# Mutating a minibinder against an Aha1-like domain

The target was Activator of Hsp90 ATPase homologue 1/2-like C-terminal domain-containing protein.

Target sequence: MTETARTSLPIAARRDAIWHALTDPDTIARYMYGARVTTDWQAGSPITYRGEWEGKPYEDKGTILEIVPGERLVTSYYSPLSGKPDVPESYQTVSYLLADDGDRTLVTITQDGCADRAESDRMSANWASTLESLRSVVEQS

Starting binder sequence: MKKKLSKSDLEEILKGGFTPQKRFYIISALEEEGFDVNFEIDEEADEETKEAAREVIKAFFDRLLQ

Folding the sequences together gives this model.
């Protein structure tokens, strides 16, 4: 039994500008603090997030489960920092949803697989911080 | 007495790329060691506190990463 983290933020930009920010590796690095994304953006394909901290390389990874340009991106996700083995049961599902909100776009992030409500609340706060960074990158461009 | 870390303290300490999920696991490790990580404050931690946080993160990475 797991909980789902969820957060939303309206951004003053069109869907296609936000979609570019969600799928352009150079832009992603700006709001994910230098993380390098590698994928071909096709359903069924792997997606990896690589970085380095004080000389130590790390990699998180998953698979693109759904991709509908300008509407939604759904991936599986695994990090070794979870302390869980790299097996299917350890993967979480992350979704990025875009919806019209008047002259803005409402961006919604969900992530399943949280152990309890306290974990999902904390994960939501982390995503909220990331969404604010995304907004800054998109609205300042 | 908890040692406080702001969002900007974490950004400084963790410059090197991380996802929200990775940040979550690192924050959990810091809180287990008595830090109070709070994204709503803007008070900068002193250098001793930031170095202590780096040591916790280093030990955490050494345990879980190769």
């Amino acid at each position: 039994m797991t909980e789902t983290a969820r957060t939303s933020l309206p951004i003053a930009a069109r869907r296609d500008a936000i979609w570019h920010a969600l799928t352009d590796p150079d832009t992603i690095a700006r709001y994910m603090y230098g993380a390098r994304v590698t994928t071909d953006w096709q359903a069924g394909s792997p997606i990896t997030y690589r970085g380095e901290w004080e000389g130590k390389p790390y990699e998180d990874k998953g698979t693109i489960l759904e991709i509908v340009p300008g509407e939604r991106l759904v991936t599986s996700y695994y990090s070794p920092l979870s302390g869980k083995p790299d097996v299917p049961e350890s993967y979480q599902t992350v979704s990025y949803l875009l919806a019209d909100d008047g002259d803005r776009t409402l961006v919604t992030i969900t992530q399943d697989g949280c152990a309890d409500r306290a974990e999902s609340d904390r994960m939501s706060a982390n995503w909220a911080s990331t969404l604010e960074s995304l907004r800054s990158v998109v609205e300042q461009s | 007495m908890k040692k406080k870390l702001s969002k900007s303290d974490l950004e400084e300490i963790l410059k090197g790329g991380f996802t929200p999920q990775k940040r979550f696991y690192i924050i959990s490790a810091l809180e287990e060691e008595g830090f109070d990580v709070n994204f709503e404050i803007d008070e900068e931690a002193d250098e001793e506190t930031k170095e202590a946080a780096r040591e916790v993160i280093k030990a955490f990475f050494d345990r879980l990463l190769q």

All structures described here, and all gains, losses and ties in binding, were computed rather than measured.

## Mutant 1: L64Q

Binder L64, in helix 3, rested against target L81 and G83. L64Q was predicted to make the binder stickier than the starting design and became the running best.

The glutamine still touched target L81 and also hydrogen-bonded to its backbone, while binder R23 gained a bond to the backbone of target N126. Glutamine probably suited this spot because its methylenes can pack while its amide reaches a polar partner.

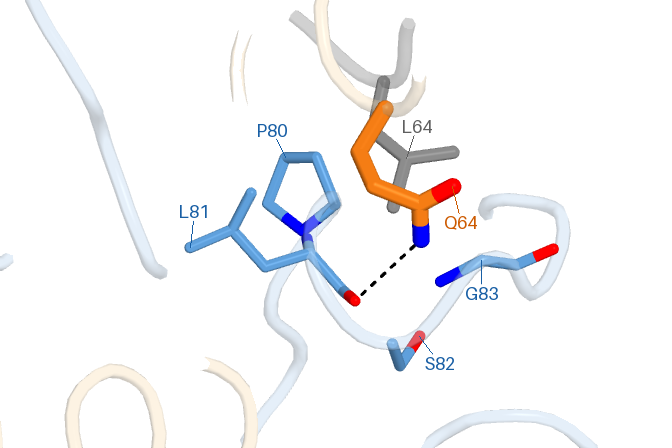
L64Q beside target L81 and G83, with the old side chain gray, the new one orange and target residues blue. In every panel, a dashed line is a polar contact in that particular model; the text goes by what most predictions agree on, which may be fewer bonds.

## Mutant 2: F24N

Binder F24, in helix 2, lay against target E119, R122 and M123. The predicted effect of F24N on binding was strongly negative, and it was discarded.

No reliable bound structure emerged. Methionine and the aliphatic stems of charged residues can form a bed for a ring, which the small, polar asparagine probably could not cover.

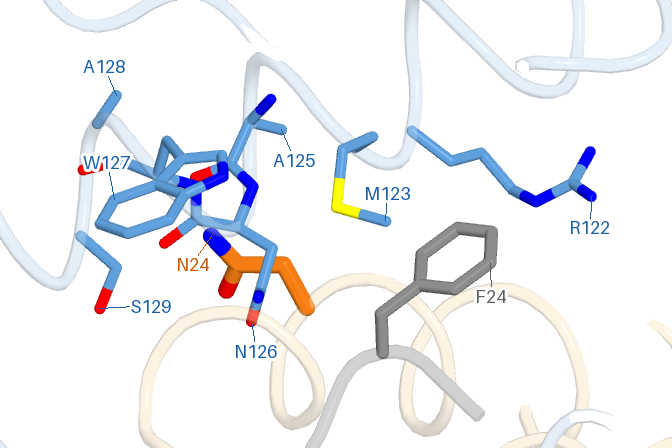
F24N, overlaid on the earlier pose, near target R122, M123 and N126.

## Mutant 3: F24D

F24D replaced the same binder ring, again at target E119, R122 and M123. Relative to the running best, it made the modelled interaction far weaker, so F24 stayed.

The binding mode was again uncertain. Aspartate could in principle pair with target R122, but a short, charged side chain seemed no substitute for a broad nonpolar face.

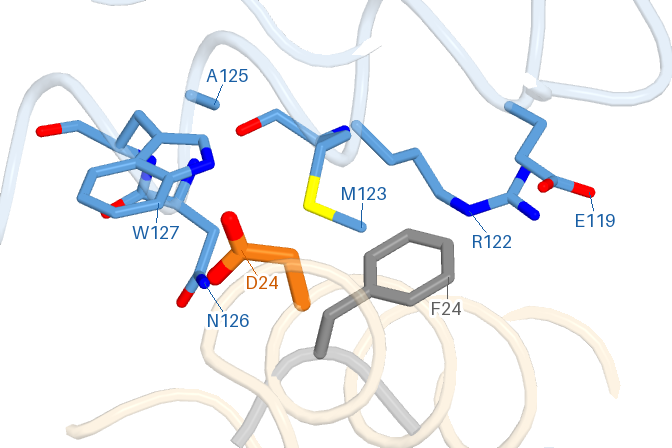
F24D, overlaid on the earlier pose, near target E119, R122 and M123.

## Mutant 4: I13V + F18L + P20R

The backbone of binder I13 hydrogen-bonded to target W53, and loop residue F18 touched target W53 and Y58, bonding to the latter through its backbone. Binder P20 sat against target M32, W127 and T130, with a backbone bond to N126. The mutant showed a large predicted loss in affinity and was dropped.

It could not be placed with confidence. Forcing a long, charged arginine into the proline's largely nonpolar niche was a plausible cause, though the other mutations may have contributed.

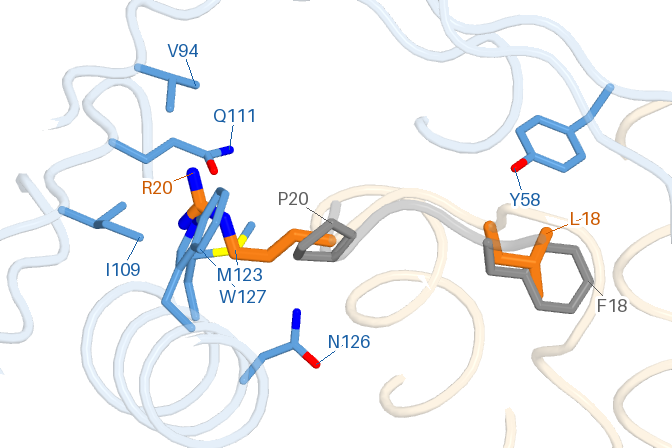
P20R and F18L, overlaid on the earlier pose, near target Y58, M123 and W127.

## Mutant 5: R54E + L65D

In helix 3, binder R54 grazed target W53 and E54, while binder L65 packed against target P80 and L81. The pair rendered the modelled binder far less sticky and was rejected.

The new glutamate lay near the like-charged target E54, and the aspartate only brushed target K56. Binder Q64 lost its bond to target L81, G16 its backbone bond to target E52, and F61 its contact with target K56. Repulsion and lost hydrophobic packing probably acted together.

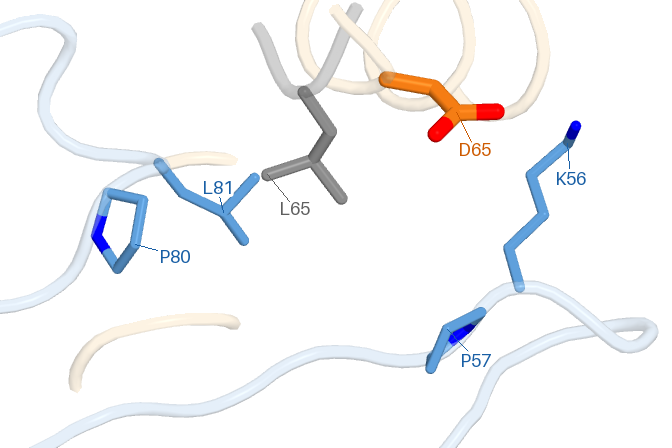
L65D near target K56, P80 and L81.

## Mutant 6: Q21P + F24Y + I27E

Along helix 2, binder Q21 touched target Y77 and hydrogen-bonded to Q111, F24 lay on target E119, R122 and M123, and I27 hardly reached target N126. The computed effect on binding was positive, and this became the running best.

P21 nestled against target Y77, M123 and W127, and Y24 kept the old ring's partners. E27 formed a salt bridge with target R122 and a hydrogen bond with N126. Better packing and polar pairing may have outweighed the backbone bonds lost at binder G16 and F18, but no mutation could be credited individually.

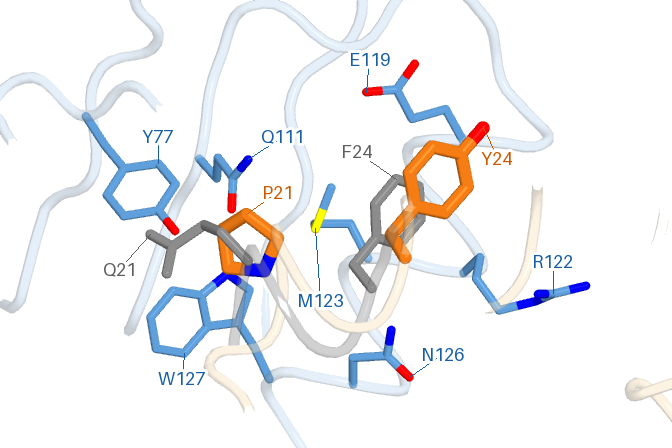
Q21P and F24Y among target Y77, R122, M123 and W127.

## Mutant 7: K22V + N38F + L65W

Binder K22 touched target Y58 and L81 and formed a salt bridge with D60. Binder N38 hydrogen-bonded to target R122, and L65 contacted target Y58, P80 and L81. These mutations made the predicted interaction far weaker and were discarded.

No dependable complex was obtained. Valine and phenylalanine could not replace the polar bonds, and tryptophan may have been too bulky for the leucine's site.

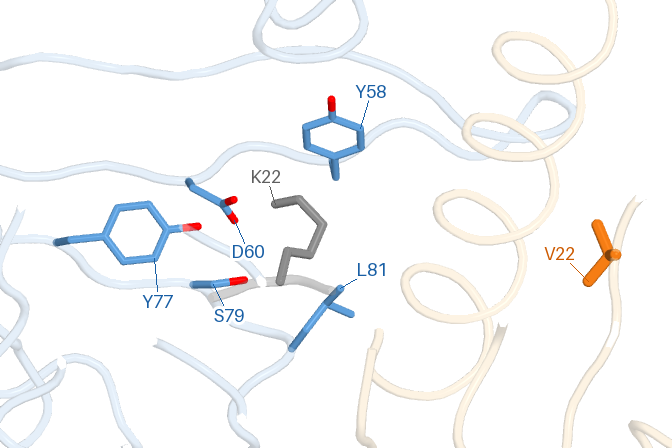
K22V, overlaid on the earlier pose, near target Y58, D60 and L81.

## Mutant 8: R23Y + E27D

Binder R23 leaned on target N126, while binder E27 paired with target R122 and N126. After these mutations, predicted affinity fell steeply, and neither was kept.

The model found no convincing placement. Aspartate has a shorter reach than glutamate, and a rigid tyrosine might have crowded the interface, but these explanations could not be separated.

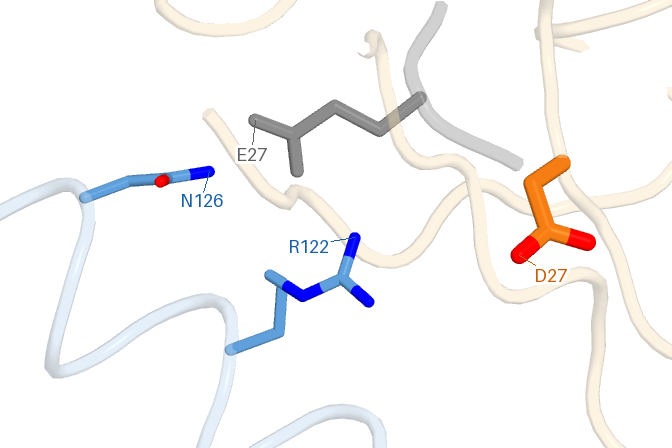
E27D, overlaid on the earlier pose, near target R122 and N126.

## Mutant 9: R54K

Binder R54 now formed a salt bridge with target E54. R54K left the binder about as sticky as before in the prediction, so the running best stood.

The lysine packed against target W53 instead, and binder K58 met target E54, while binder F18 lost contact with target Y58. Either long, positive side chain seemed acceptable here.

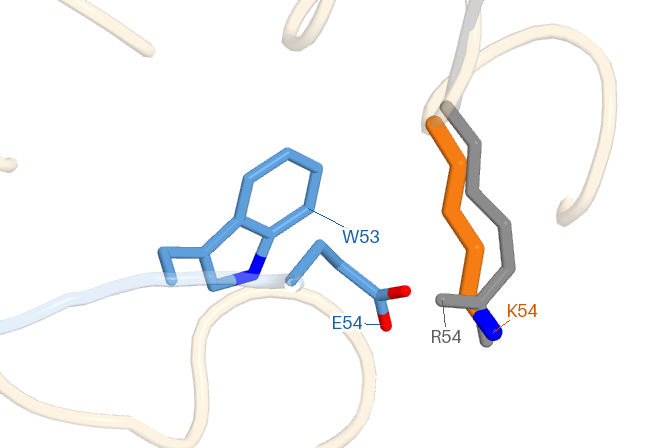
R54K beside target W53 and E54.

## Mutant 10: G16F + F18V + R23I

Binder G16 skimmed target Y33, F18 packed against target W53 and Y58, and R23 touched target N126. The predicted effect on binding was negative, and the mutant was set aside.

Binder F16 and V18 made backbone hydrogen bonds to target Y58, I23 touched target Y33, and L14 met target W53. These contacts may not have repaid the loss of the F18 ring, and replacing glycine could also have strained the loop.

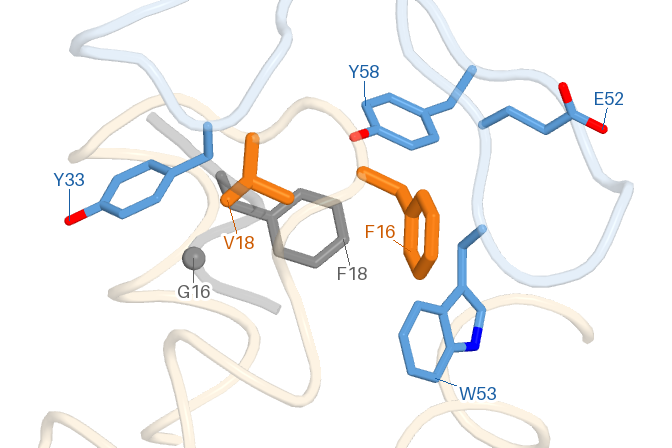
F18V and G16F near target Y33, W53 and Y58.

## Mutant 11: K22S + E31R + F39L

Binder K22 touched target Y58 and L81 and paired with D60. Binder E31 formed a salt bridge with target R122, and F39 had no persistent partner. Together the mutations made the predicted interaction stronger, giving a new running best.

S22 hydrogen-bonded to target D60, and L39 just reached target N126. Binder T19 gained contacts with target Y49 and D60, and P20 with target T130, so the small serine may have let this segment seat better. However, R31 packed against the like-charged target R122, and binder E27 lost its salt bridge, so the contacts explained the gain only partly.

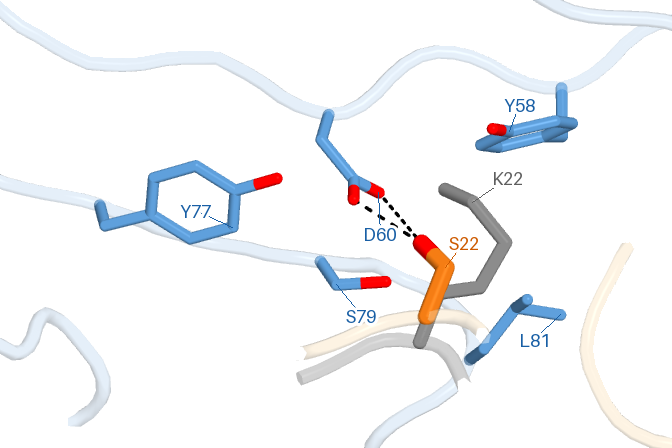
K22S near target Y58, D60 and S79.

## Mutant 12: E11Q

Binder E11, in helix 1, had no lasting contact in the running best. After E11Q, predicted affinity was essentially level, and the mutation was not adopted.

The glutamine found no steady partner either, suggesting that this charge mattered little.

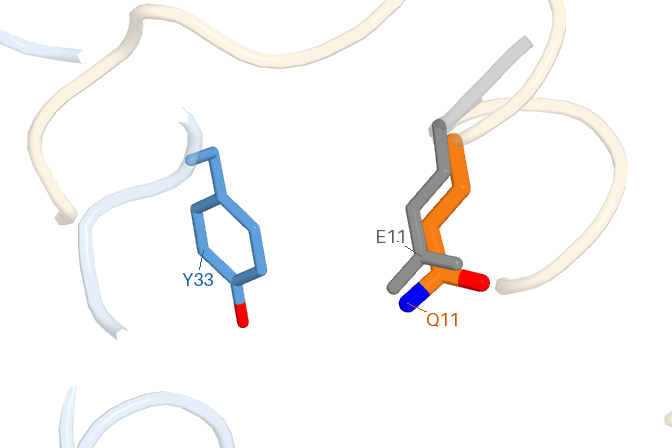
E11Q near target Y33.

## Mutant 13: R31K + F60Y

Binder R31 lay against target R122, and binder F60, in helix 3, against target L81. The pair was computed to make the binder less sticky and was rejected.

K31 stayed near target R122 but no longer packed against it. Y60 hydrogen-bonded to the backbone of target L81, while binder I26 and F61 lost their packing on that leucine and G17 its backbone bond to target Y33. New contacts at binder F18 and P20 apparently did not make up the difference.

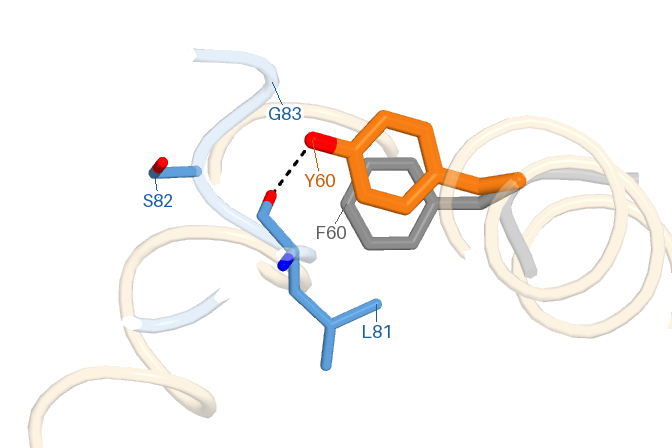
F60Y beside target L81, S82 and G83.

## Mutant 14: P20W + R23N + Y25A

Binder P20 fitted against target N126, W127 and T130, R23 grazed target Y33 and N126, and Y25 covered target S79, L81 and S82. The predicted effect on binding was sharply negative, and all were discarded.

No trustworthy bound structure resulted. Tryptophan may have overfilled the proline's niche, while alanine removed a broad packing surface.

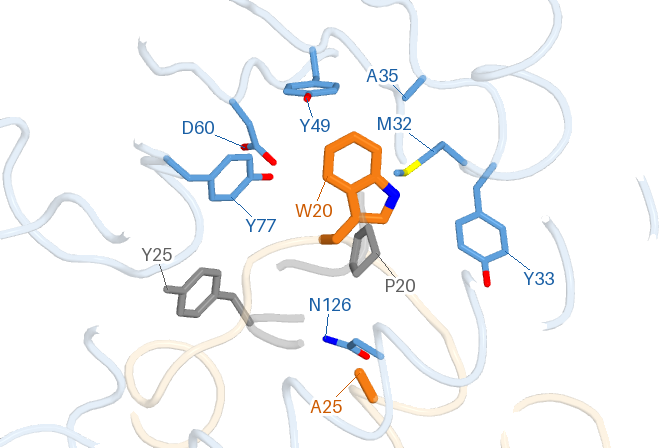
P20W and Y25A near target M32, Y33, Y77 and N126.

## Mutant 15: K7R + R23M

Binder K7 made slight contact with target S129, as did binder R23 with target Y33 and N126. The mutations made the modelled interaction neither clearly stronger nor weaker and were not kept.

R7 hydrogen-bonded to target S129 and M23 packed against target Y33, but binder S22 lost its bond to target D60. The gains and the loss may have cancelled.

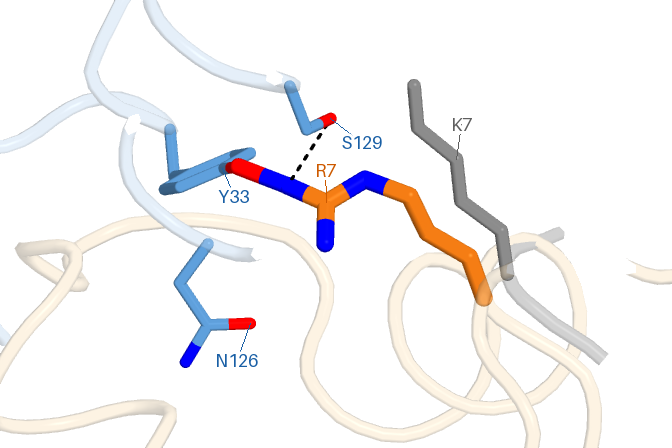
K7R near target N126 and S129.

## Mutant 16: T19P + D46S

Binder T19, just before helix 2, touched target Y49 and Y77 and hydrogen-bonded to D60 and Y77. Binder D46 had no stable contact. The mutant showed a predicted gain in affinity and became the running best.

P19 packed against target A35, Y49 and Y58, and binder K58 gained a salt bridge with target E54, though P21 lost contact with target M123. Proline may have stiffened the loop while fitting between the tyrosines. S46 still had no steady partner, but an indirect contribution remained possible.

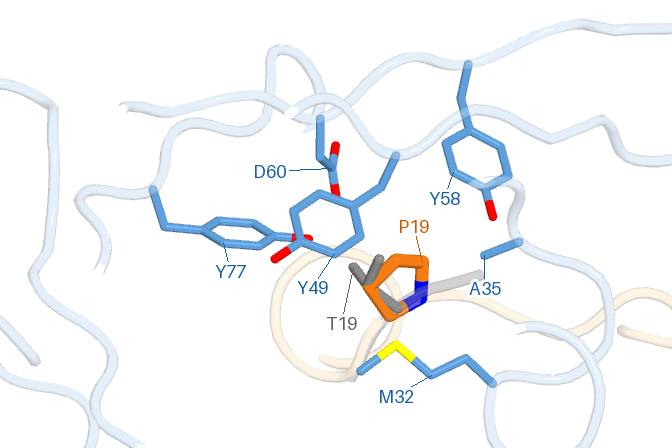
T19P among target A35, Y49 and Y58.

## Mutant 17: I57V

Binder I57, in helix 3, packed against target W53. I57V rendered the binder less sticky in the prediction, so isoleucine stayed.

Valine still touched the tryptophan, but the salt bridge between binder K58 and target E54 disappeared. Removing a methyl group probably loosened the local fit.

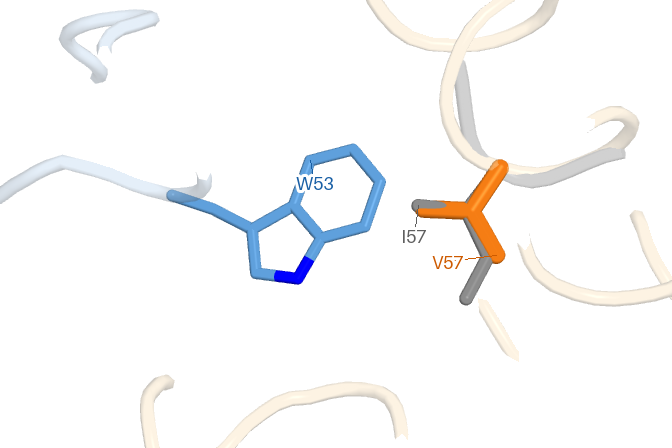
I57V against target W53.

## Mutant 18: E27V + L65F

Binder E27 hydrogen-bonded to target N126, and binder L65 contacted target Y58, P80 and L81. The computed effect on binding was negative, and the pair was dropped.

V27 had no steady partner, and F65 kept target P80 and L81 but not Y58. These losses seemingly outweighed new contacts at binder K7, F18 and P21.

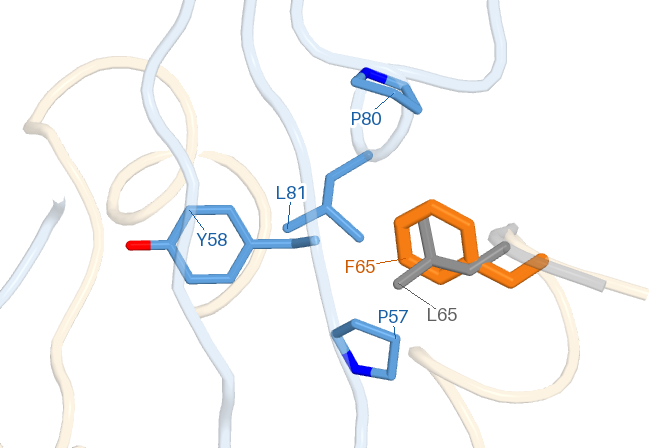
L65F near target Y58, P80 and L81.

## The final design

Mutant 16 was the best overall, carrying T19P + Q21P + K22S + F24Y + I27E + E31R + F39L + D46S + L64Q. It had a confidently modelled interface and was predicted to bind far better than the starting design.

Final binder sequence: MKKKLSKSDLEEILKGGFPPPSRYYIESALREEGFDVNLEIDEEASEETKEAAREVIKAFFDRQLQ

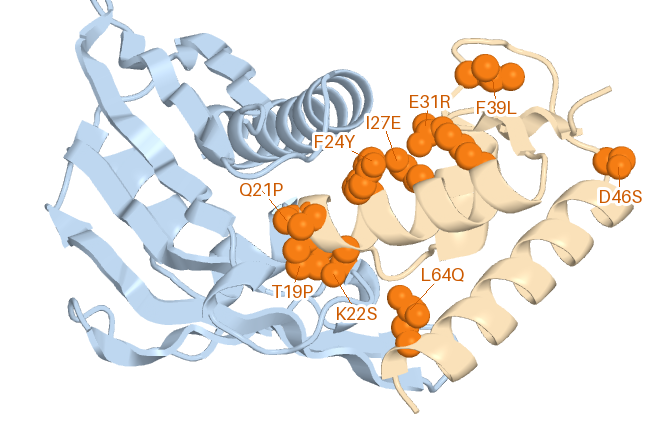
The final complex, with the target pale blue, the binder pale orange and side chains that differ from the start as orange spheres.

## What the target wants from a binder

The predictions favored compact side chains at the start of helix 2: prolines at binder positions 19 to 21 against target Y49, Y58, Y77 and W127, then S22 bonding to target D60. Binder position 24 needed an aromatic ring over target E119, R122 and M123. The best design also kept glutamate at 27 for target N126, although that preference, like those at 19 to 22, came from combined mutations.

Target W53 and L81 were the other hydrophobic anchors. The models favored binder F18, I57 and F61 around the tryptophan, and Y25, I26, F60, F61 and L65 around the leucine, with Q64 bonding to its backbone. Positive residues at binder positions 54 and 58 suited the region around target E54, while positions 7 and 11 appeared tolerant.

The predictions argued most directly against a small polar residue at binder position 24 and against shortening I57. With less certainty, they disfavored bulky residues at 20, smaller ones at 18 or 25, acids at 54 and 65, and large rings at 65. An added hydrogen bond was no assurance of a predicted gain when nonpolar packing was lost alongside it.